Nanobody mutations against a virion structural protein

The starting design is a nanobody modelled with all three of its CDR loops against the target, a virion structural protein or possibly one domain of it.

Target: MENLTMRYNCVALAGVNKGATLKKDTDGYYYVLLGALNIFNSEGIFYAFNESKHVFDRSSVFMRKIQAGNLFGEEDHPPFEPGMSDAQWIERNEWIETKNVAMHIREIELKPTDQVCNNLPVVEIWGWIKPNRDRGPLLAEALENQHQNVCFSLRAIVREGFVGGTRTRRIDRMVTFDWVIEDGLQICNKYSAMQRGSQVAQESTRTYVDRPISRQALEDIIFKPEAAQTVATESRRGNLRAIAREYLEIDNQQSNVKVMGLGAGKW

Starting nanobody: QVQLVESGGGLVQPGRSLRLSCAASGYNFSIYTSAWYRQAPGKQRELVASISGSGSTKYADSVKGRFTISRDNGKNTVYLQMNSLKPEDTAVYYCNVQLRDYWGQGTQVTVSS

Predicted complex (target, then binder):
Amino acid sequence: MENLTMRYNCVALAGVNKGATLKKDTDGYYYVLLGALNIFNSEGIFYAFNESKHVFDRSSVFMRKIQAGNLFGEEDHPPFEPGMSDAQWIERNEWIETKNVAMHIREIELKPTDQVCNNLPVVEIWGWIKPNRDRGPLLAEALENQHQNVCFSLRAIVREGFVGGTRTRRIDRMVTFDWVIEDGLQICNKYSAMQRGSQVAQESTRTYVDRPISRQALEDIIFKPEAAQTVATESRRGNLRAIAREYLEIDNQQSNVKVMGLGAGKW
Amino acid sequence: QVQLVESGGGLVQPGRSLRLSCAASGYNFSIYTSAWYRQAPGKQRELVASISGSGSTKYADSVKGRFTISRDNGKNTVYLQMNSLKPEDTAVYYCNVQLRDYWGQGTQVTVSS
């Protein structure tokens, strides 16, 4: 019997702006497709909207950043570097590295589509983005080039498990959307990839990391001072411990001790 | 808890106007698509108009040019301005939030002389 496990993921669900010149509004924001839910990714994992919709509540960290004008997307997802501790990895995913910022995200909206996947309407995530800071000129050039594909990908903490035999991810915490540089893999979704991805075995020149985070790693961050010492400042270590406590609380609420067929209470 | 409360229905003569309102609460109104549906006695419920969070609109052919959907995100309210009303517009009008499957209780519109 499969349990939901907490994962730190950067997931690449491509939004494609191909073949037409994008319109800017008077403030310089482009209206673009940032991602989708109720859809399978290229690995056959279903990203469920109903189980994820709480991340779009006005009170969520994600929506509060939008409301405050403080949501930014980077060029690319955070890379996992050899030698990173779990503390450094968790913090990097929760953090926006200012030298990599490519865009400001002013607002999002959710649009149902007439496309059906897994008996559910596909949900599109649209947003207003403006090229911004050090990587902004590169993004602006890409957006203005009608021949260049531009892809975006959500950065989120997800839980993965099985629902009715389907590998399913739910979003527990939305961090942001990043501009992703593609080798073609990110332009495929389940409906497109059946013609492209299986014919072309594509190797990404970039590693988008899908790393599970253990309960023990979270407990170590909270209770063992040395586990967070690789995070540069005490203020940041304190913030990281608060985040780790939030994740443990989510994990406790999603306890699998009710899966009694495995004899969890007998071992 | 999500609530959608319709108001503004009534009895009017053909050719007159009504404005329906739908006050929303309990969810992040500004990012979801809202819609008006109507159901006449003995008929299936039909989409009248929808409006996305950003203000993009869609209309049923039978109401294009006569009805206008709008929203005020500051007041969490969706409006339906119904001009040049006809007897066939007689129905219960329902407010709906797409993707959340929430419905109001409806407001009656009756167009007769």
């Amino acid at each position: 019997m499969e349990n939901l496990t907490m994962r730190y993921n950067c997931v690449a669900l491509a939004g494609v702006n191909k073949g037409a010149t994008l319109k800017k509004d008077t403030d310089g924001y482009y209206y673009v497709l940032l991602g989708a839910l109720n859809i399978f990714n290229s690995e056959g994992i279903f990203y469920a909207f109903n189980e994820s919709k709480h991340v779009f509540d006005r009170s969520s960290v994600f929506m509060r950043k939008i409301q405050a004008g403080n949501l930014f997307g980077e060029e690319d997802h955070p890379p996992f570097e050899p030698g990173m501790s779990d503390a450094q990895w968790i913090e990097r995913n929760e953090w926006i590295e200012t030298k990599n910022v490519a865009m400001h995200i002013r607002e999002i909206e959710l649009k149902p589509t007439d496309q059906v996947c897994n008996n559910l309407p596909v949900v599109e995530i649209w947003g207003w983005i403006k090229p911004n800071r050090d990587r902004g000129p590169l993004l602006a050039e890409a957006l203005e080039n009608q021949h260049q594909n531009v892809c975006f990908s959500l950065r989120a903490i997800v839980r993965e498990g099985f629902v009715g035999g389907t590998r399913t991810r739910r979003i527990d915490r939305m961090v942001t959307f990043d501009w992703v540089i593609e080798d073609g893999l990110q332009i495929c979704n389940k409906y497109s990839a059946m013609q492209r991805g299986s014919q072309v075995a594509q190797e990404s020149t970039r590693t988008y990391v899908d790393r599970p985070i253990s309960r023990q790693a979270l407990e170590d961050i909270i209770f063992k001072p040395e586990a967070a010492q690789t995070v540069a400042t005490e203020s940041r270590r304190g913030n990281l411990r608060a985040i780790a406590r939030e994740y443990l609380e989510i994990d406790n609420q999603q306890s699998n001790v009710k899966v009694m067929g495995l004899g969890a209470g007998k071992w | 808890q999500v609530q959608l409360v319709e108001s503004g229905g009534g009895l009017v003569q053909p050719g007159r106007s009504l404005r329906l309102s739908c006050a929303a609460s309990g969810y992040n109104f500004s990012i979801y698509t809202s819609a008006w549906y109507r159901q006449a006695p003995g008929k299936q419920r039909e989409l009248v108009a929808s409006i996305s969070g950003s203000g993009s609109t869609k209309y049923a052919d039978s109401v294009k040019g006569r009805f206008t959907i709008s929203r005020d995100n500051g007041k969490n309210t969706v409006y339906l301005q119904m001009n040049s009303l006809k007897p066939e517009d007689t129905a219960v009008y329902y407010c709906n939030v797409q993707l959340r499957d929430y419905w109001g209780q409806g407001t009656q519109v009756t167009v007769s002389s």

Numbering runs sequentially along each chain, without an antibody scheme. All structures and changes in binding here are computed predictions, not measurements.

The nanobody sits across a target strand running from Glu107 to Pro112 and a neighboring helix. In CDR1, Ile31 pairs backbones with target Leu110, Tyr32 rests on target Phe49 and Leu110, and Asn28 hydrogen bonds to the backbone of target Phe56. CDR2 hydrogen bonds to target Glu109. In CDR3, Leu99 meets a hydrophobic patch and Arg100 lies against target Lys53.

Candidate 1 changes Ser54 to Tyr and Arg100 to Trp. In simulations, it is predicted to bind about as favorably as the starting design. Tyr54 keeps the backbone hydrogen bond to target Glu109, but its side chain bonds to target Glu107 instead. Trp100 removes the positive charge beside target Lys53 and adds contact with Phe49. The effects may be small or may cancel, and the starting design stays.

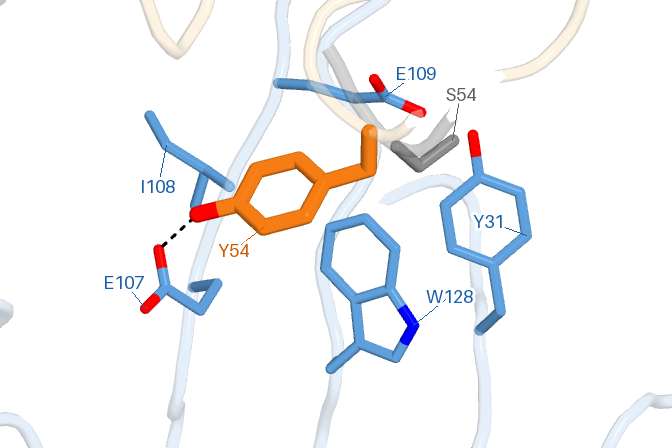
Ser54 to Tyr near target Glu107, Glu109 and Trp128, with the old side chain gray, the new one orange and target residues blue. These views use one predicted model apiece and draw its polar contacts as dashes; the text counts only contacts that most of the models share.

Candidate 2 changes Thr33 to Ile and Ser54 to Trp. It is predicted to be a much weaker binder than the starting design, with no reliable pose. Thr33 only grazes target Leu110 and Pro112, while Ser54 hydrogen bonds to target Glu109. Added bulk or the lost hydroxyl could be responsible, but the mutations cannot be separated.

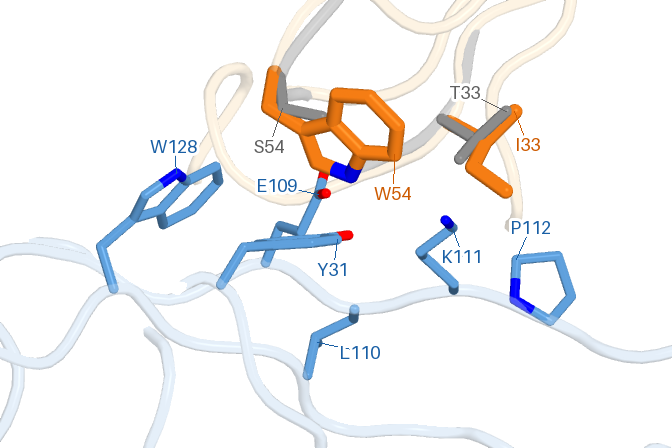
Ser54 to Trp and Thr33 to Ile, overlaid on the earlier pose near target Glu109, Pro112 and Trp128.

Candidate 3 changes Tyr27 to Trp and Arg100 to Asp. In short, the prediction is far worse, and no convincing complex forms. Tyr27 only brushes target Arg58, and Asp100 might have complemented target Lys53, so the old contacts do not explain the result.

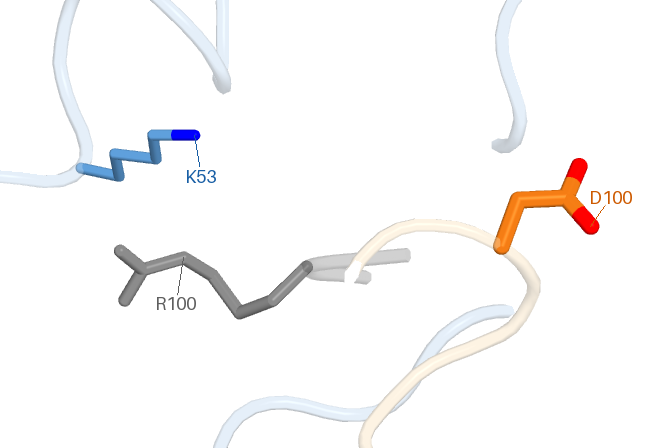
Arg100 to Asp, overlaid on the earlier pose beside target Lys53.

Candidate 4 changes Gly53 to Ile. There is reason to expect much weaker binding, and the model cannot place the nanobody with confidence. Gly53 hydrogen bonds to target Glu109 through its backbone. A side chain may crowd this close approach or disturb a loop shape that glycine allows.

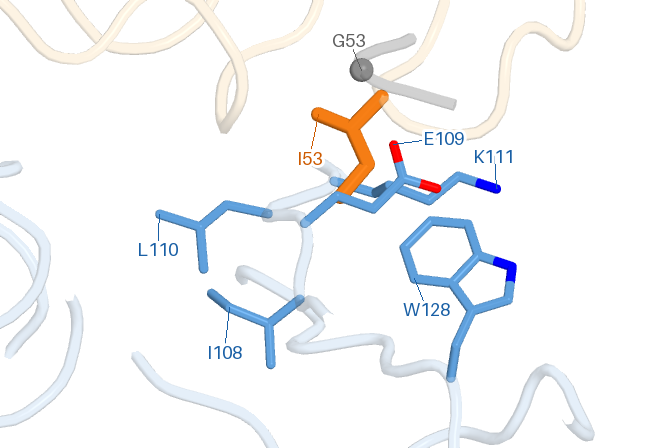
Gly53 to Ile, overlaid on the earlier pose near target Glu109 and Leu110.

Candidate 5 changes Ser54 to Met. In simulations, it is predicted to bind far less favorably than the starting design and finds no dependable pose. Met cannot replace the serine hydroxyl's bond to target Glu109. Since candidate 1 accommodates Tyr here, hydrogen bonding to the target's glutamates may matter more than size.

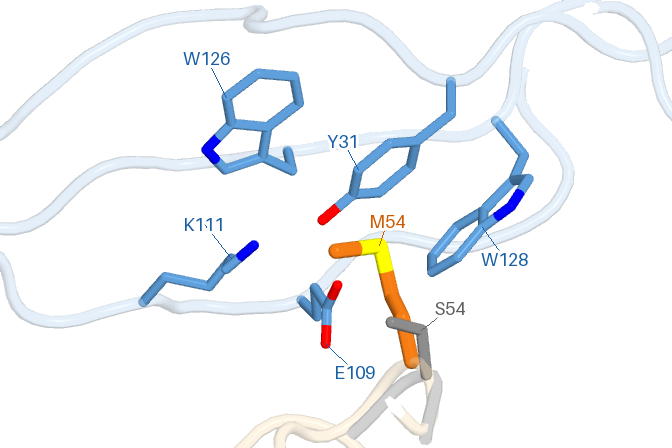
Ser54 to Met, overlaid on the earlier pose near target Glu109 and Trp128.

Candidate 6 changes Ile31 to Asn and Tyr32 to Trp. It is predicted to be a much weaker binder, with its placement unresolved. Ile31 nestles among target Phe56, Ile108 and Leu110, a greasy site that probably suits polar Asn poorly. Trp32 may also be too large against target Phe49 and Leu110.

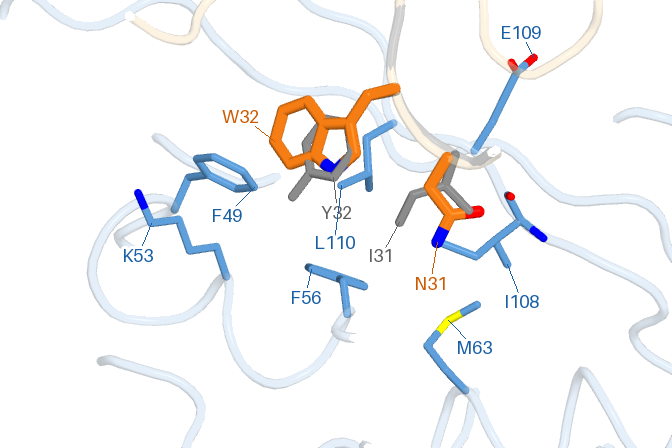
Ile31 to Asn and Tyr32 to Trp, overlaid on the earlier pose near target Phe49, Phe56 and Leu110.

Candidate 7 changes Ser30 to Arg in CDR1. In a word, the prediction is better. Ser30 has no lasting contact with the target, whereas the long, positive Arg30 forms a salt bridge with target Glu107. That new pairing is the likely gain, and this becomes the best design so far.

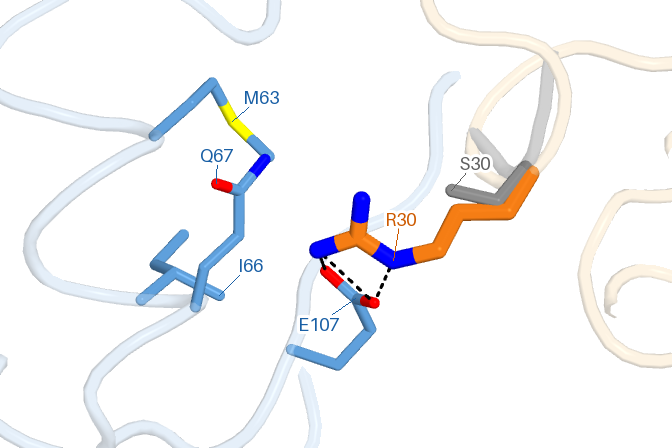
Ser30 to Arg near target Gln67 and Glu107.

Candidate 8 changes Ser52 to Thr in CDR2. Binding is expected to be neither stronger nor weaker than for the best design so far. A hydrogen bond to target Glu109 gives way to packing against target Lys111, apparently an even trade. Ser52 stays.

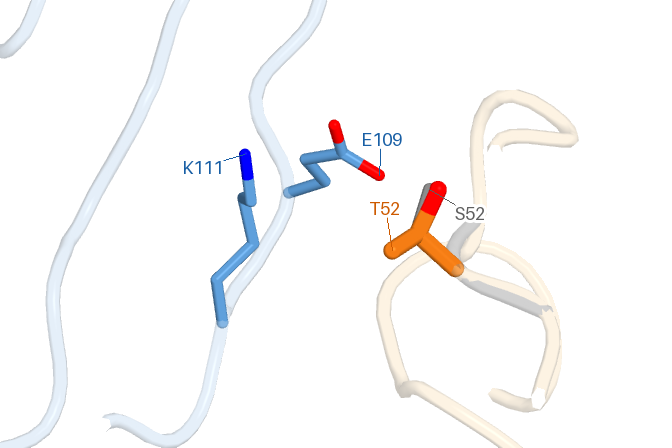
Ser52 to Thr beside target Glu109 and Lys111.

Candidate 9 changes Asn28 to Gly and Tyr32 to Glu. In simulations, it is predicted to bind far less favorably than the best design so far, without a trustworthy pose. Gly removes the side chain that meets target Phe56 and Arg58, and Glu puts a charge where a ring covered target Leu110. Either could be costly.

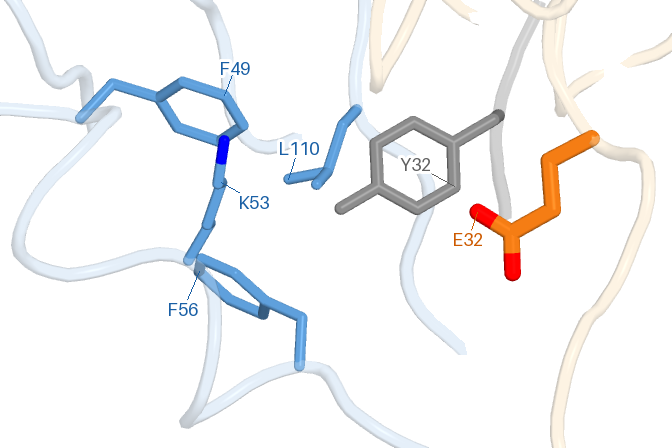
Tyr32 to Glu, overlaid on the earlier pose near target Phe49, Lys53 and Leu110.

Candidate 10 changes Arg30 to His and Gly53 to Tyr. It is predicted to be a much weaker binder, and no clear pose emerges. Shorter and mostly uncharged, His is unlikely to keep the salt bridge to target Glu107. Tyr53 may be damaging enough alone, judging from candidate 4.

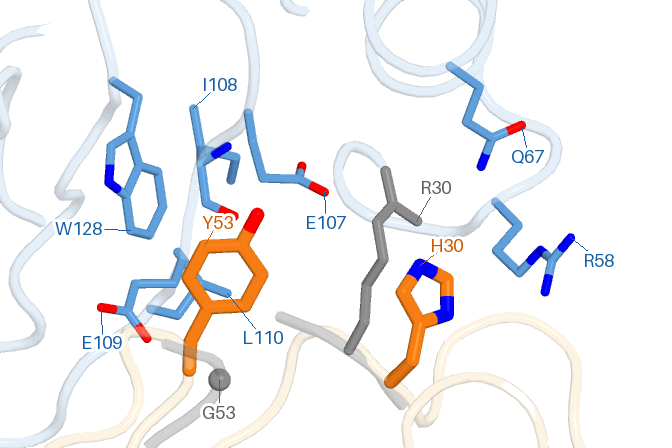
Gly53 to Tyr and Arg30 to His, overlaid on the earlier pose near target Glu107 and Glu109.

Candidate 11 changes Leu99 to Tyr. The prediction, in a word, is worse. Leu99 fits among target Phe49, Leu110, Pro112 and Val123, while Tyr99 loses Leu110 and Val123 and reaches Pro121. Elsewhere, the nanobody's Tyr32 gains contact with target Phe49 and its Thr33 hydrogen bonds to the target's Leu110 backbone. These gains seem not to offset the ring's poorer fit.

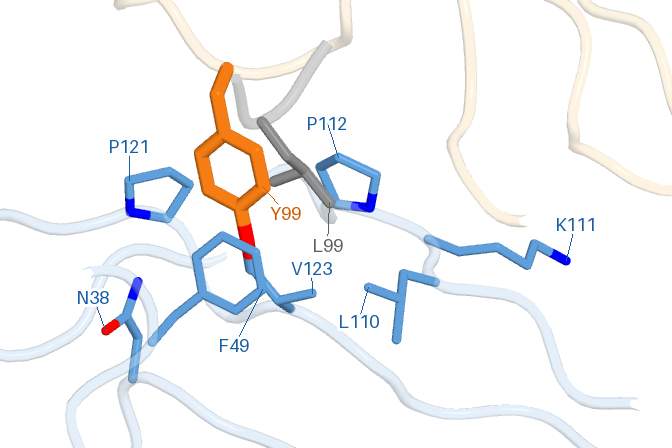
Leu99 to Tyr among target Phe49, Leu110, Pro112, Pro121 and Val123.

Candidate 12 changes Gly53 to Asp. There is reason to expect much weaker binding. The nanobody adopts a different pose, with Asp53 forming a salt bridge to target Arg106 in place of the backbone bond to Glu109. Charge repulsion may contribute, but uncharged Ile also fares badly, suggesting a need for glycine itself.

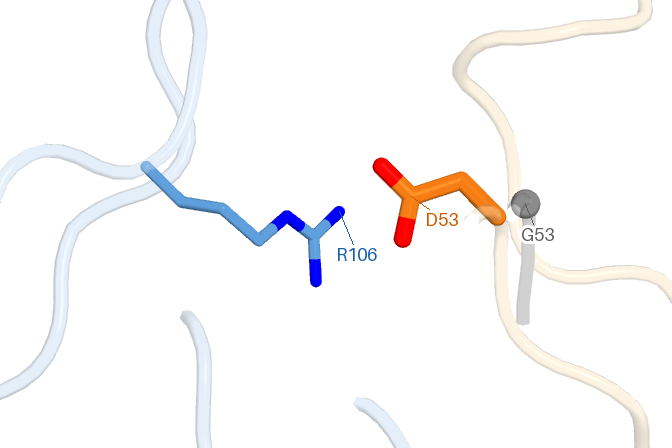
Gly53 to Asp near target Arg106, with the earlier nanobody overlaid on the new pose.

Candidate 13 changes Asn28 to Asp and Arg30 to Gly. In simulations, it is predicted to bind less favorably than the best design so far. Asp28 still touches target Arg58 but trades its hydrogen bond with the Phe56 backbone for one with Gln67. The nanobody's Ile31 shifts from target Leu110 to Met63. Gly30 loses the salt bridge to target Glu107, which probably contributes, given candidate 7.

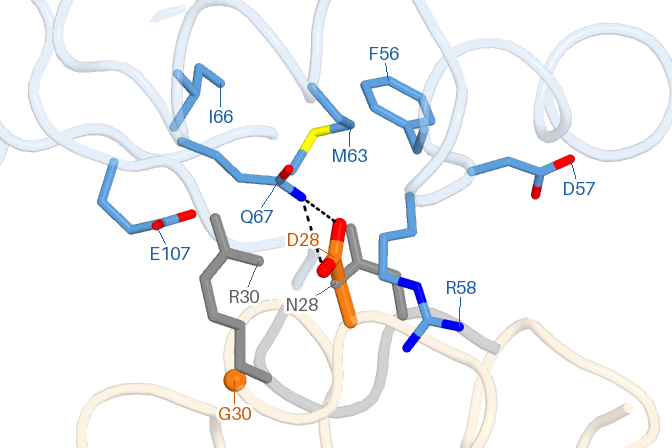
Asn28 to Asp and Arg30 to Gly near target Phe56, Arg58, Gln67 and Glu107.

Candidate 14 changes Thr33 to Val and Arg100 to Leu. It is predicted to be a stronger binder than the best design so far. Val33 keeps contact with target Pro112 and adds Lys111. Leu100 lies against target Phe49 and Lys53 without arginine's like charge. Trp100 makes the same contacts in candidate 1 with no net gain, and neither mutation is tried singly, so credit cannot go to either alone. Both are carried forward.

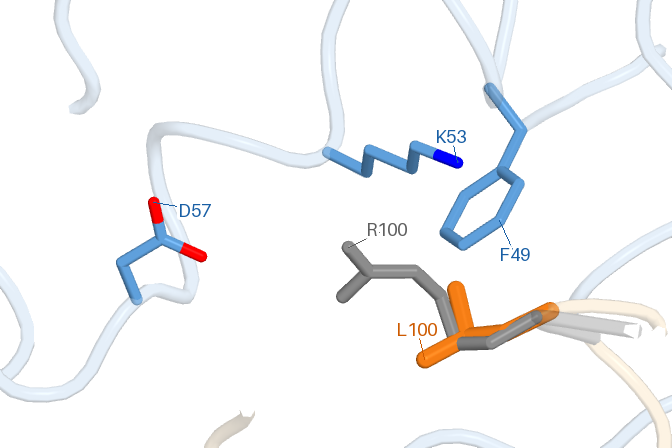
Arg100 to Leu near target Phe49, Lys53 and Asp57.

Candidate 15 changes Ser52 to Thr on this new background. In a word, the prediction is neutral. Thr52 gives up the hydrogen bond to target Glu109 and only skims Glu109 and Lys111, suggesting that this bond contributes little. Ser52 stays.

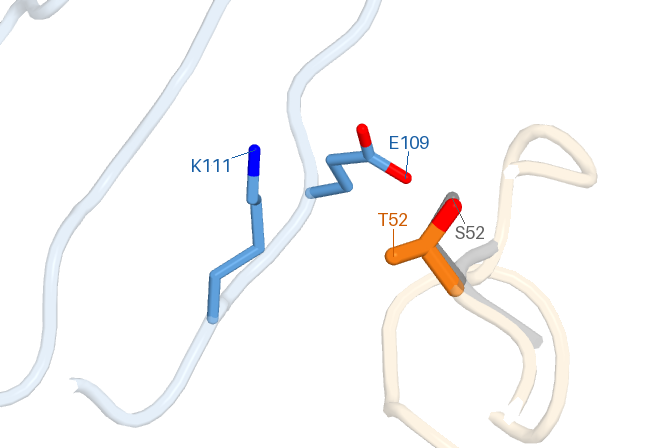
Ser52 to Thr next to target Glu109 and Lys111.

The best design overall is candidate 14, carrying Ser30 to Arg, Thr33 to Val and Arg100 to Leu. It has a confidently modelled interface and is predicted to bind far better than the start.

Final nanobody: QVQLVESGGGLVQPGRSLRLSCAASGYNFRIYVSAWYRQAPGKQRELVASISGSGSTKYADSVKGRFTISRDNGKNTVYLQMNSLKPEDTAVYYCNVQLLDYWGQGTQVTVSS

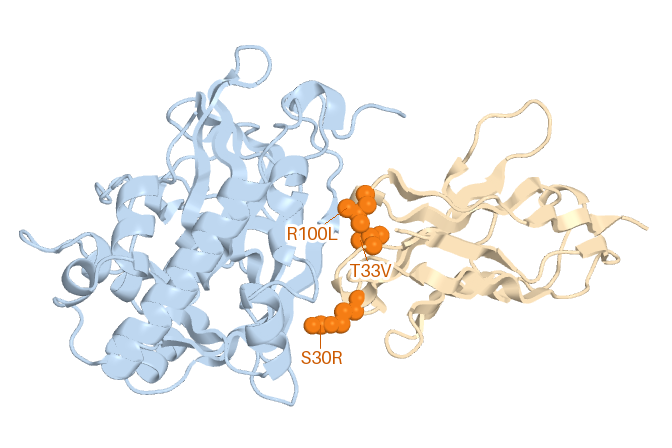
The final complex, with the target pale blue, the nanobody pale orange and the mutated side chains as orange spheres.

Against this target, the predictions favor aliphatic side chains around target Leu110, flanked by polar contacts. The nanobody's Ile31 and Leu99 fill the hydrophobic sites, supported by Tyr32 on target Leu110 and Gln98 on target Pro112. Val33 and Leu100 are favored as a pair. On the polar side, the predictions favor Arg30 for target Glu107, Asn28 for the target's Phe56 backbone, and Gly53 with a hydroxyl-bearing residue at 54 for target Glu109. Nanobody position 52 accepts Ser or Thr.

They argue against replacing Gly53, putting Met at 54 or putting Tyr at 99. Less certainly, since these come only in paired mutations, they disfavor polar Asn at 31, Glu or Trp at 32, and giving up Arg30.